# Reading a minibinder's interface with SdhE

A phenylalanine ends the target chain, its aromatic ring carried on a short loop beside helices that mix hydrophobic and acidic side chains. The target was SdhE, an FAD assembly factor from Gammaproteobacteria, and its partner was a helical minibinder of 80 residues.

Target sequence: MHSEPETRNSKLRQLRWRCRRGMLELDILLEGFLQHGYEALDGGQRADFERLLALPDQELLEYLLGTRTSTEGSLAHVIACIRNTSVF

Starting binder: PSRRQLRRMMRGSLRYYRNVARRLRDPQFTALYRALGREMRAAINNPDASAAELQRVLDNFKRRMQDMLHHVLRRSAAQQ

Predicted starting complex, target first:
Amino acid sequence: MHSEPETRNSKLRQLRWRCRRGMLELDILLEGFLQHGYEALDGGQRADFERLLALPDQELLEYLLGTRTSTEGSLAHVIACIRNTSVF
Amino acid sequence: PSRRQLRRMMRGSLRYYRNVARRLRDPQFTALYRALGREMRAAINNPDASAAELQRVLDNFKRRMQDMLHHVLRRSAAQQ
């Protein structure tokens, strides 16, 4: 199944591109999470991660630094996972 | 986890935070990384270290590096 490995690699390359925001704070947290925490997420949590990546940089930064709290429990969980990637 | 698994995890964590230190270029972060890294490597290289000792050293390294990372990133964001 040649397409499945290439499809997964293409998805990860896409995510790496989306995680590189050009802001040091975000790049460190998001790239670290993509490398070490993303694979542990289930499908719904991965969808929530992509929703977070769609946010403007300032709003995302506030979530990841803990100065803004999400009222959606599922998003709040993924935000906590990103903030705590060093737990691995 | 076994002692072998813990040493593998410890080496991975050292690599991760080494890369973070290089990107942050923050003297406080780098100094902490170096100090705790010496403790980590001493434990990794101690053939008599128990799994419990390895786990404690690893947990302390991760906790303190994470706290310092968030401190540095919040300071950086507030100044920008």

Every structure and every effect of a sequence change was predicted by computer, not measured. Each design was made from the best binder so far, called the incumbent, and displaced it only by ranking higher.

## The far end of helix 3

The first design changed binder leucine 73 to phenylalanine. The leucine had rested against target Glu25 and Leu29. In the prediction, this design underperformed the starting binder, which stayed the incumbent. The ring also reached target Ile28, but binder Tyr16 and Tyr17 lost their contacts with target His36 and Ser86. Extra bulk here may have shifted the binder at the expense of helix 1.

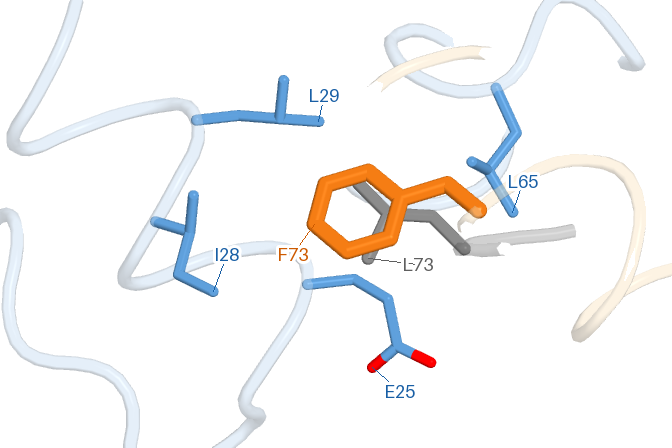
Leucine 73 to phenylalanine, with the old side chain gray, the new one orange, and target Glu25, Ile28, Leu29 and Leu65 blue. The close-ups each come from a single predicted structure, whose polar contacts are dashed; only those that persist from model to model count as bonds in the text.

Next came histidine 70 to methionine. The histidine had touched target Arg83 and hydrogen-bonded to its backbone. The replacement appeared to improve predicted binding and was kept. Methionine lay against target Leu65 instead, suggesting that a flexible, nonpolar chain beside a leucine was worth more than the polar contact it gave up.

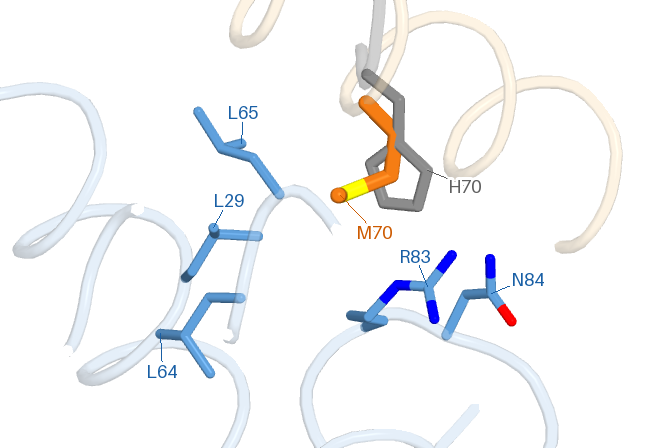
Histidine 70 to methionine, near target Leu64, Leu65 and Arg83.

Binder serine 76, which hydrogen-bonded to target Glu25, was then changed to arginine. With this replacement the complex was expected to be more stable, and the design became the incumbent. Arg76 formed a salt bridge with the same glutamate, so the gain probably came from adding charge attraction to a polar pairing.

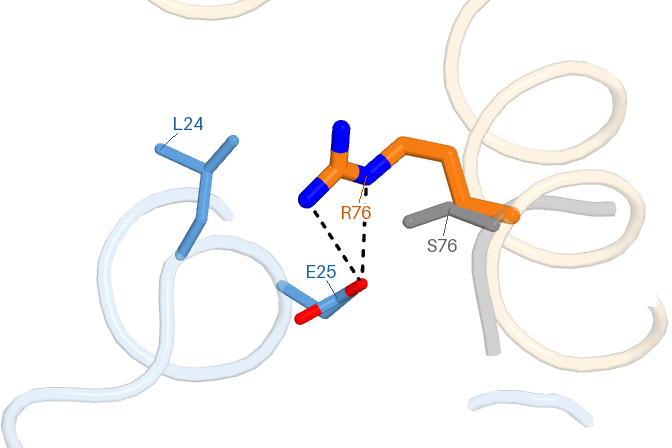
Serine 76 to arginine, beside target Leu24 and Glu25.

## Helix 1 and the charged contacts

On helix 1, changing tyrosine 16 to valine removed a ring that had lain across target Gly32 and His36. The design's computed standing fell below the incumbent's. Valine only grazed His36 and was probably too short to span the gap.

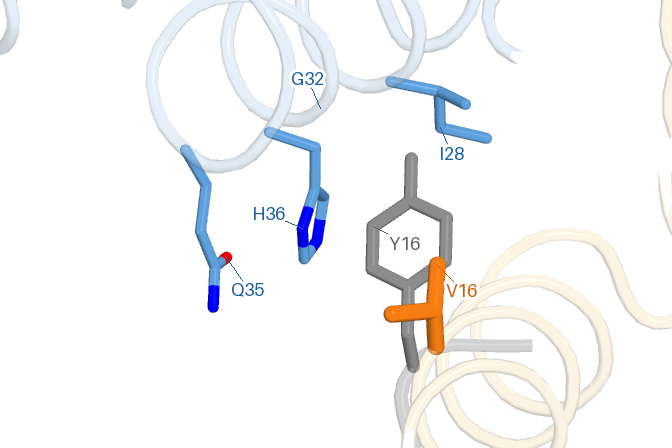
Tyrosine 16 to valine, facing target Gly32, Gln35 and His36.

Another design changed binder leucine 24, which leaned on target Ile28, to tryptophan. This appeared to impair predicted binding severely. The binder could not be placed on the target with confidence, leaving no reliable contacts to interpret. Crowding by the large indole ring was one possible cause.

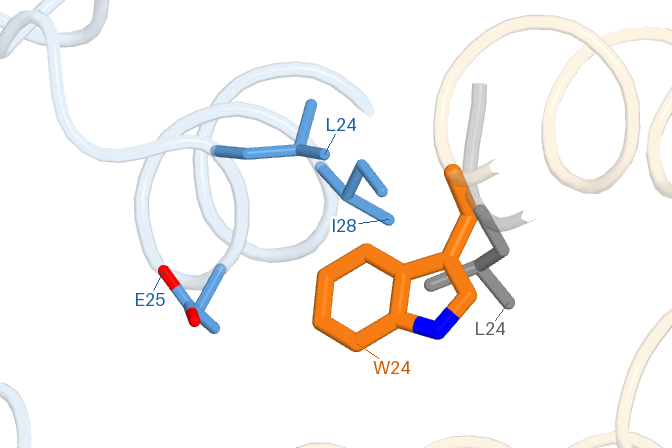
Binder leucine 24 to tryptophan, with target Leu24, Glu25 and Ile28.

Two replacements then came together, arginine 23 to phenylalanine and lysine 62 to tyrosine. The arginine had touched target Ile28 and formed a salt bridge with Glu31, while the lysine had met target Ser86 through packing and a backbone hydrogen bond. The modelled complex was far less stable. Binder Phe23 touched target Leu24 and Ile28 but made no salt bridge. Binder Tyr62 hydrogen-bonded to the backbone of target Asn84 and Thr85 and lay along Ser86, Val87 and Phe88. This design alone could not show which replacement was responsible.

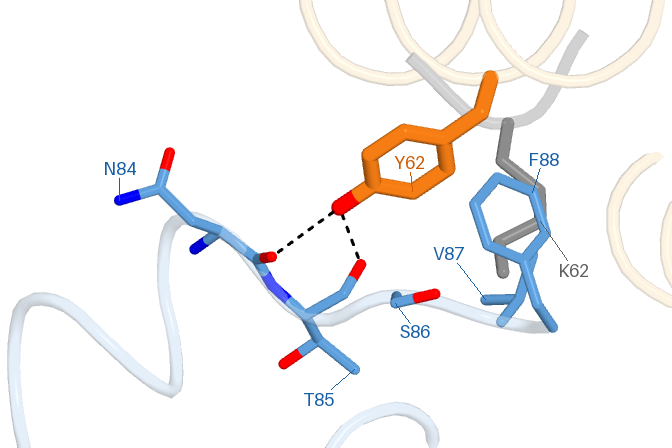
Lysine 62 to tyrosine, along target Asn84 through Phe88.

Arginine 23 to tyrosine altered the same partner of target Ile28 and Glu31, this time alone. The prediction put it far behind the incumbent. The ring settled against target Leu24 and Ile28, but its neutral hydroxyl apparently could not stand in for a positive charge.

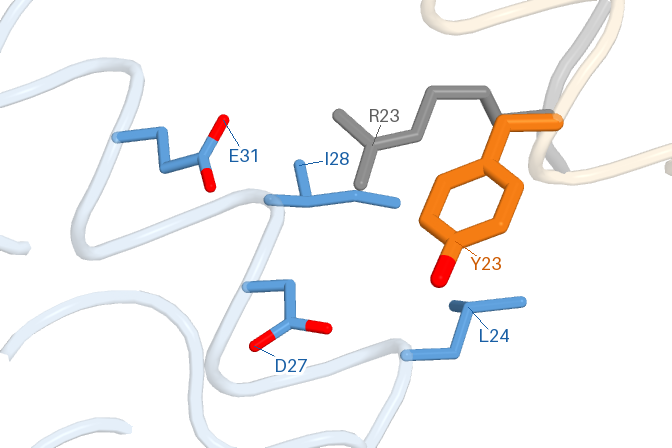
Arginine 23 to tyrosine, among target Leu24, Asp27, Ile28 and Glu31.

The next design combined arginine 23 to tyrosine with arginine 74 to glutamine. Binder Arg74 had touched target Leu65 and hydrogen-bonded to its backbone, close to the like charge of target Arg83. The pair appeared to weaken predicted binding greatly. Glutamine kept both Leu65 contacts, while the tyrosine hardly reached target Leu24. Any relief of charge repulsion seemed too small to offset the missing salt bridge.

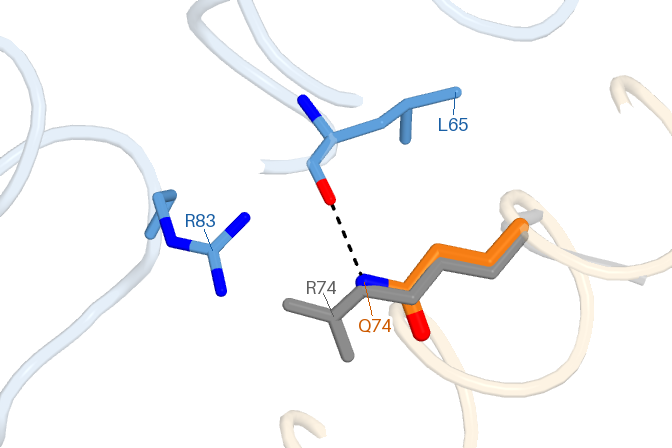
Arginine 74 to glutamine, near target Leu65 and Arg83.

Arginine 23 to phenylalanine was also tried alone, again opposite target Ile28 and Glu31. The complex was expected to be much less stable. The ring only brushed target Leu24 and Ile28, and the large drop required no change at binder position 62. Every design lacking Arg23 had lost the bridge to Glu31, the likeliest shared cause, although only aromatic substitutes were tested.

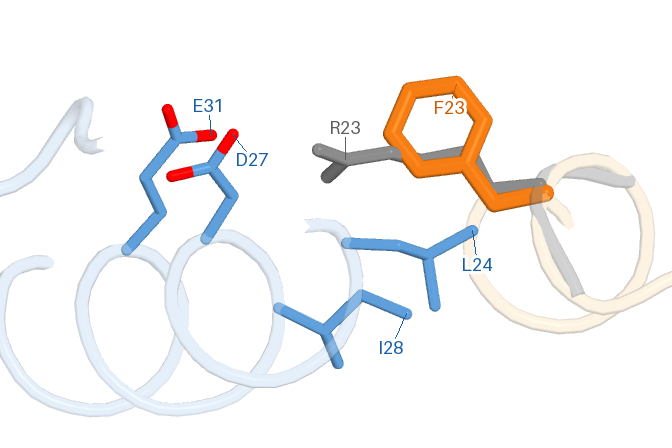
Arginine 23 to phenylalanine, opposite target Leu24, Ile28 and Glu31.

On helix 3, arginine 76 to asparagine changed the salt-bridge partner of target Glu25. This design was predicted to trail the incumbent, so Arg76 stayed. The short, neutral amide scarcely met the glutamate, which agreed with the earlier comparison to serine: reach and positive charge probably mattered here.

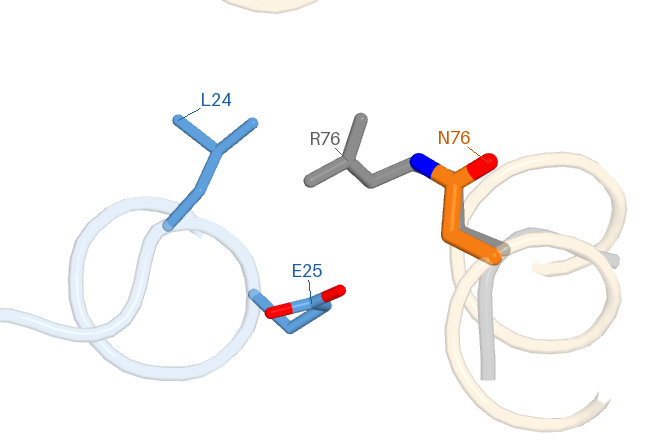
Arginine 76 to asparagine, beside target Leu24 and Glu25.

## Around the target's tail

One design paired tyrosine 17 to glycine with arginine 63 to histidine. Both old side chains had made only glancing contact with target Ser86. Together the replacements appeared to strengthen predicted binding, and both were carried forward. The glycine just brushed target Phe88, and the histidine had no lasting contact. Nearby, binder Ser13 gained a hydrogen bond to the backbone of target Phe88. Binder Tyr16 left target Gly32, touched Val87 and hydrogen-bonded to the backbone of Ile28. Removing a ring may have let the tail settle closer, but neither replacement was tested alone.

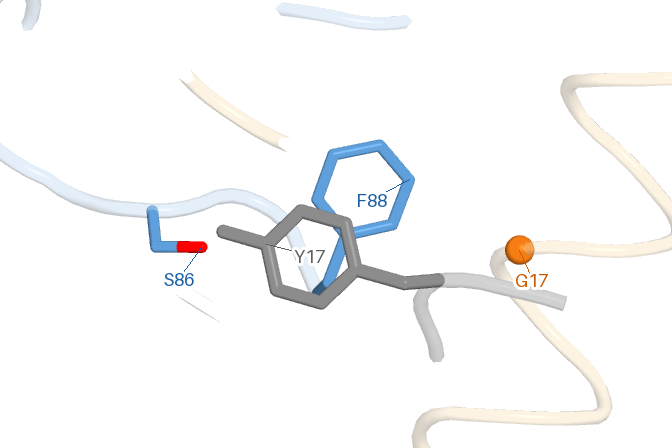
Tyrosine 17 to glycine, near target Ser86 and Phe88.

Tyrosine 16 to tryptophan came with methionine 65 to valine. Both old residues had touched target Phe88, the tyrosine also holding Val87 and the Ile28 backbone. With this pair, the computed complex was less stable. The tryptophan met target His36, Ser86 and Val87, and the valine met Val87. Neither touched Phe88, which also lost binder Val20, Phe29 and Phe61. Disrupted packing around that ring was the likely cost, though either replacement could have caused it.

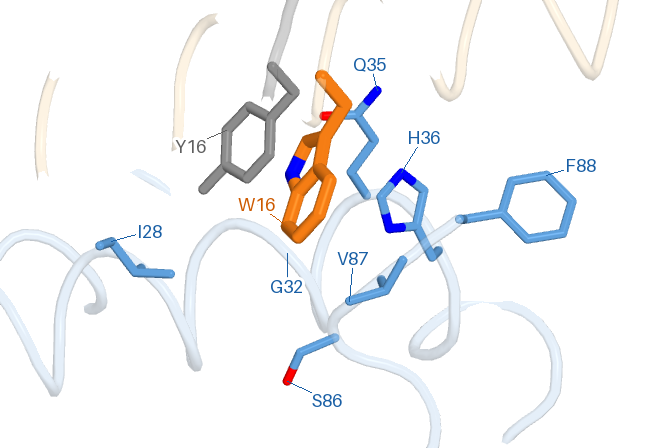
Tyrosine 16 to tryptophan, with target His36, Ser86, Val87 and Phe88.

Glutamine 66 to asparagine shortened a side chain that had touched target Ser86 and hydrogen-bonded to the backbone of Val87. The design roughly matched the incumbent in the prediction and was not adopted. Asparagine hydrogen-bonded to target Ser86 and the backbone of Val87 and Phe88. Elsewhere, binder Ser13 lost its hydrogen bond and Tyr16 switched its own from target Ile28 to Glu31, so gains and losses may have cancelled.

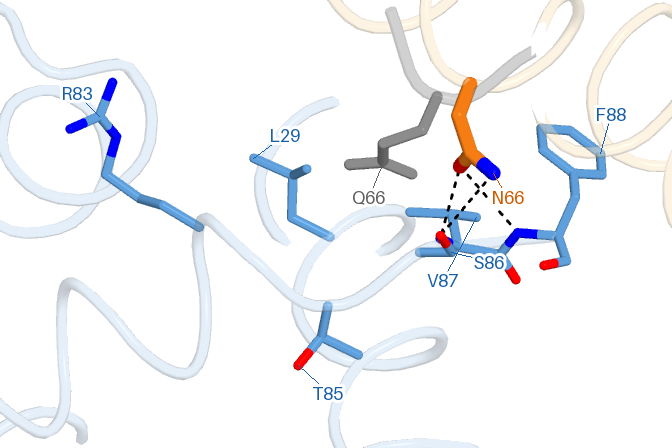
Glutamine 66 to asparagine, beside target Ser86, Val87 and Phe88.

## Helix 2 and the middle of helix 3

The following design changed glutamine 28 to glutamate and histidine 63 back to arginine. Neither binder residue had kept steady contact with the target. The pair appeared to leave predicted binding about the same, and the incumbent stood. The new residues found no steady partners either. This pointed to Gly17 as the source of the earlier gain, provided the glutamate was not masking an effect.

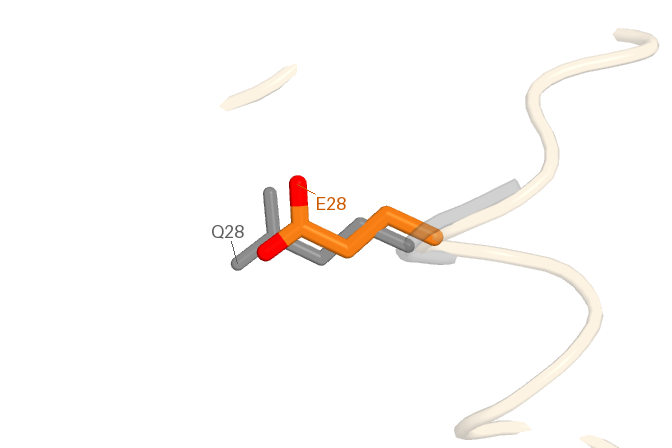
Glutamine 28 to glutamate, with no target residue close enough to draw.

## Between target Ile28 and Phe88

Tyrosine 16 to phenylalanine removed the hydroxyl from a residue that had hydrogen-bonded to the backbone of target Ile28 and touched Val87 and Phe88. The complex was expected to be about as stable as before, and tyrosine was retained. Phenylalanine kept both tail contacts and added target Glu31. Taken with the valine and tryptophan designs, this suggested that a suitably sized ring mattered more than the hydrogen bond.

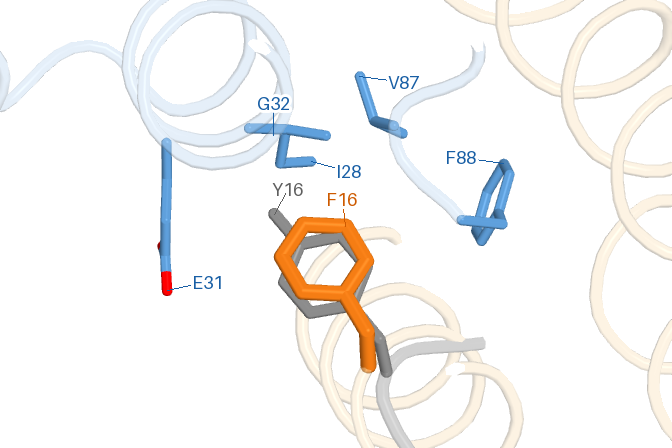
Tyrosine 16 to phenylalanine, among target Ile28, Glu31, Val87 and Phe88.

Binder leucine 69, nestled against target Ile28 and Phe88, was changed to aspartate. The prediction ranked this design below the incumbent. Aspartate still touched Phe88 but lost Ile28, while binder Val20 parted from Ile28 and Phe61 from Phe88. A carboxylate is costly to strip of water and probably suited these nonpolar neighbors poorly.

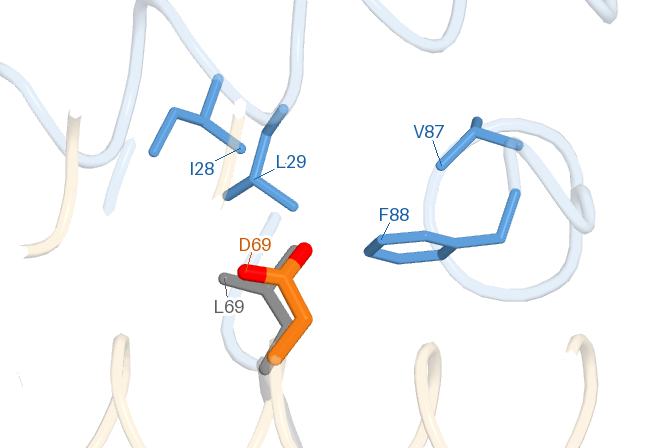
Leucine 69 to aspartate, near target Ile28, Leu29, Val87 and Phe88.

## The whole interface

The best design carried histidine 70 to methionine, serine 76 to arginine, tyrosine 17 to glycine and arginine 63 to histidine. It ranked far above the start, with a confidently predicted interface.

Final binder: PSRRQLRRMMRGSLRYGRNVARRLRDPQFTALYRALGREMRAAINNPDASAAELQRVLDNFKHRMQDMLMHVLRRRAAQQ

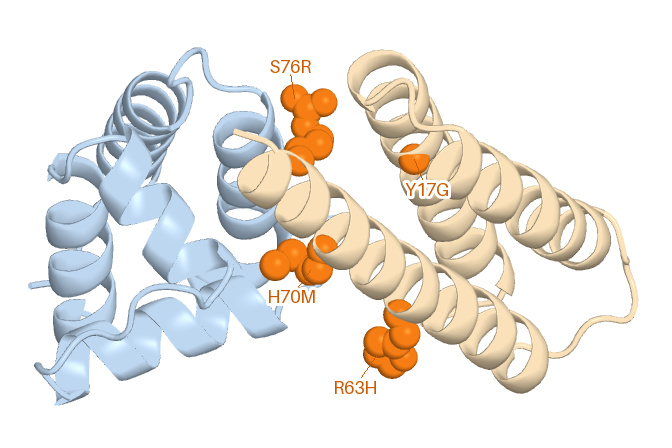
The final complex, with the target pale blue, the binder pale orange and side chains that differ from the start as orange spheres.

The predictions favored a hydrophobic cradle for target Phe88, built from binder Tyr16, Val20, Phe29, Phe61, Met65 and Leu69. They preferred a single aromatic ring at position 16 and probably little bulk at 17, and accepted either amide at 66 to hydrogen-bond with the tail. Along the target's helices, they favored leucines at binder positions 24 and 73 and methionine at 70, with arginines at 23 and 76 to pair with target Glu31 and Glu25.

The changes to avoid, by these predictions, were above all an aromatic ring in place of binder Arg23 and tryptophan at 24. Phenylalanine at 73, valine at 16, aspartate at 69 and a short, neutral side chain at 76 were also disfavored.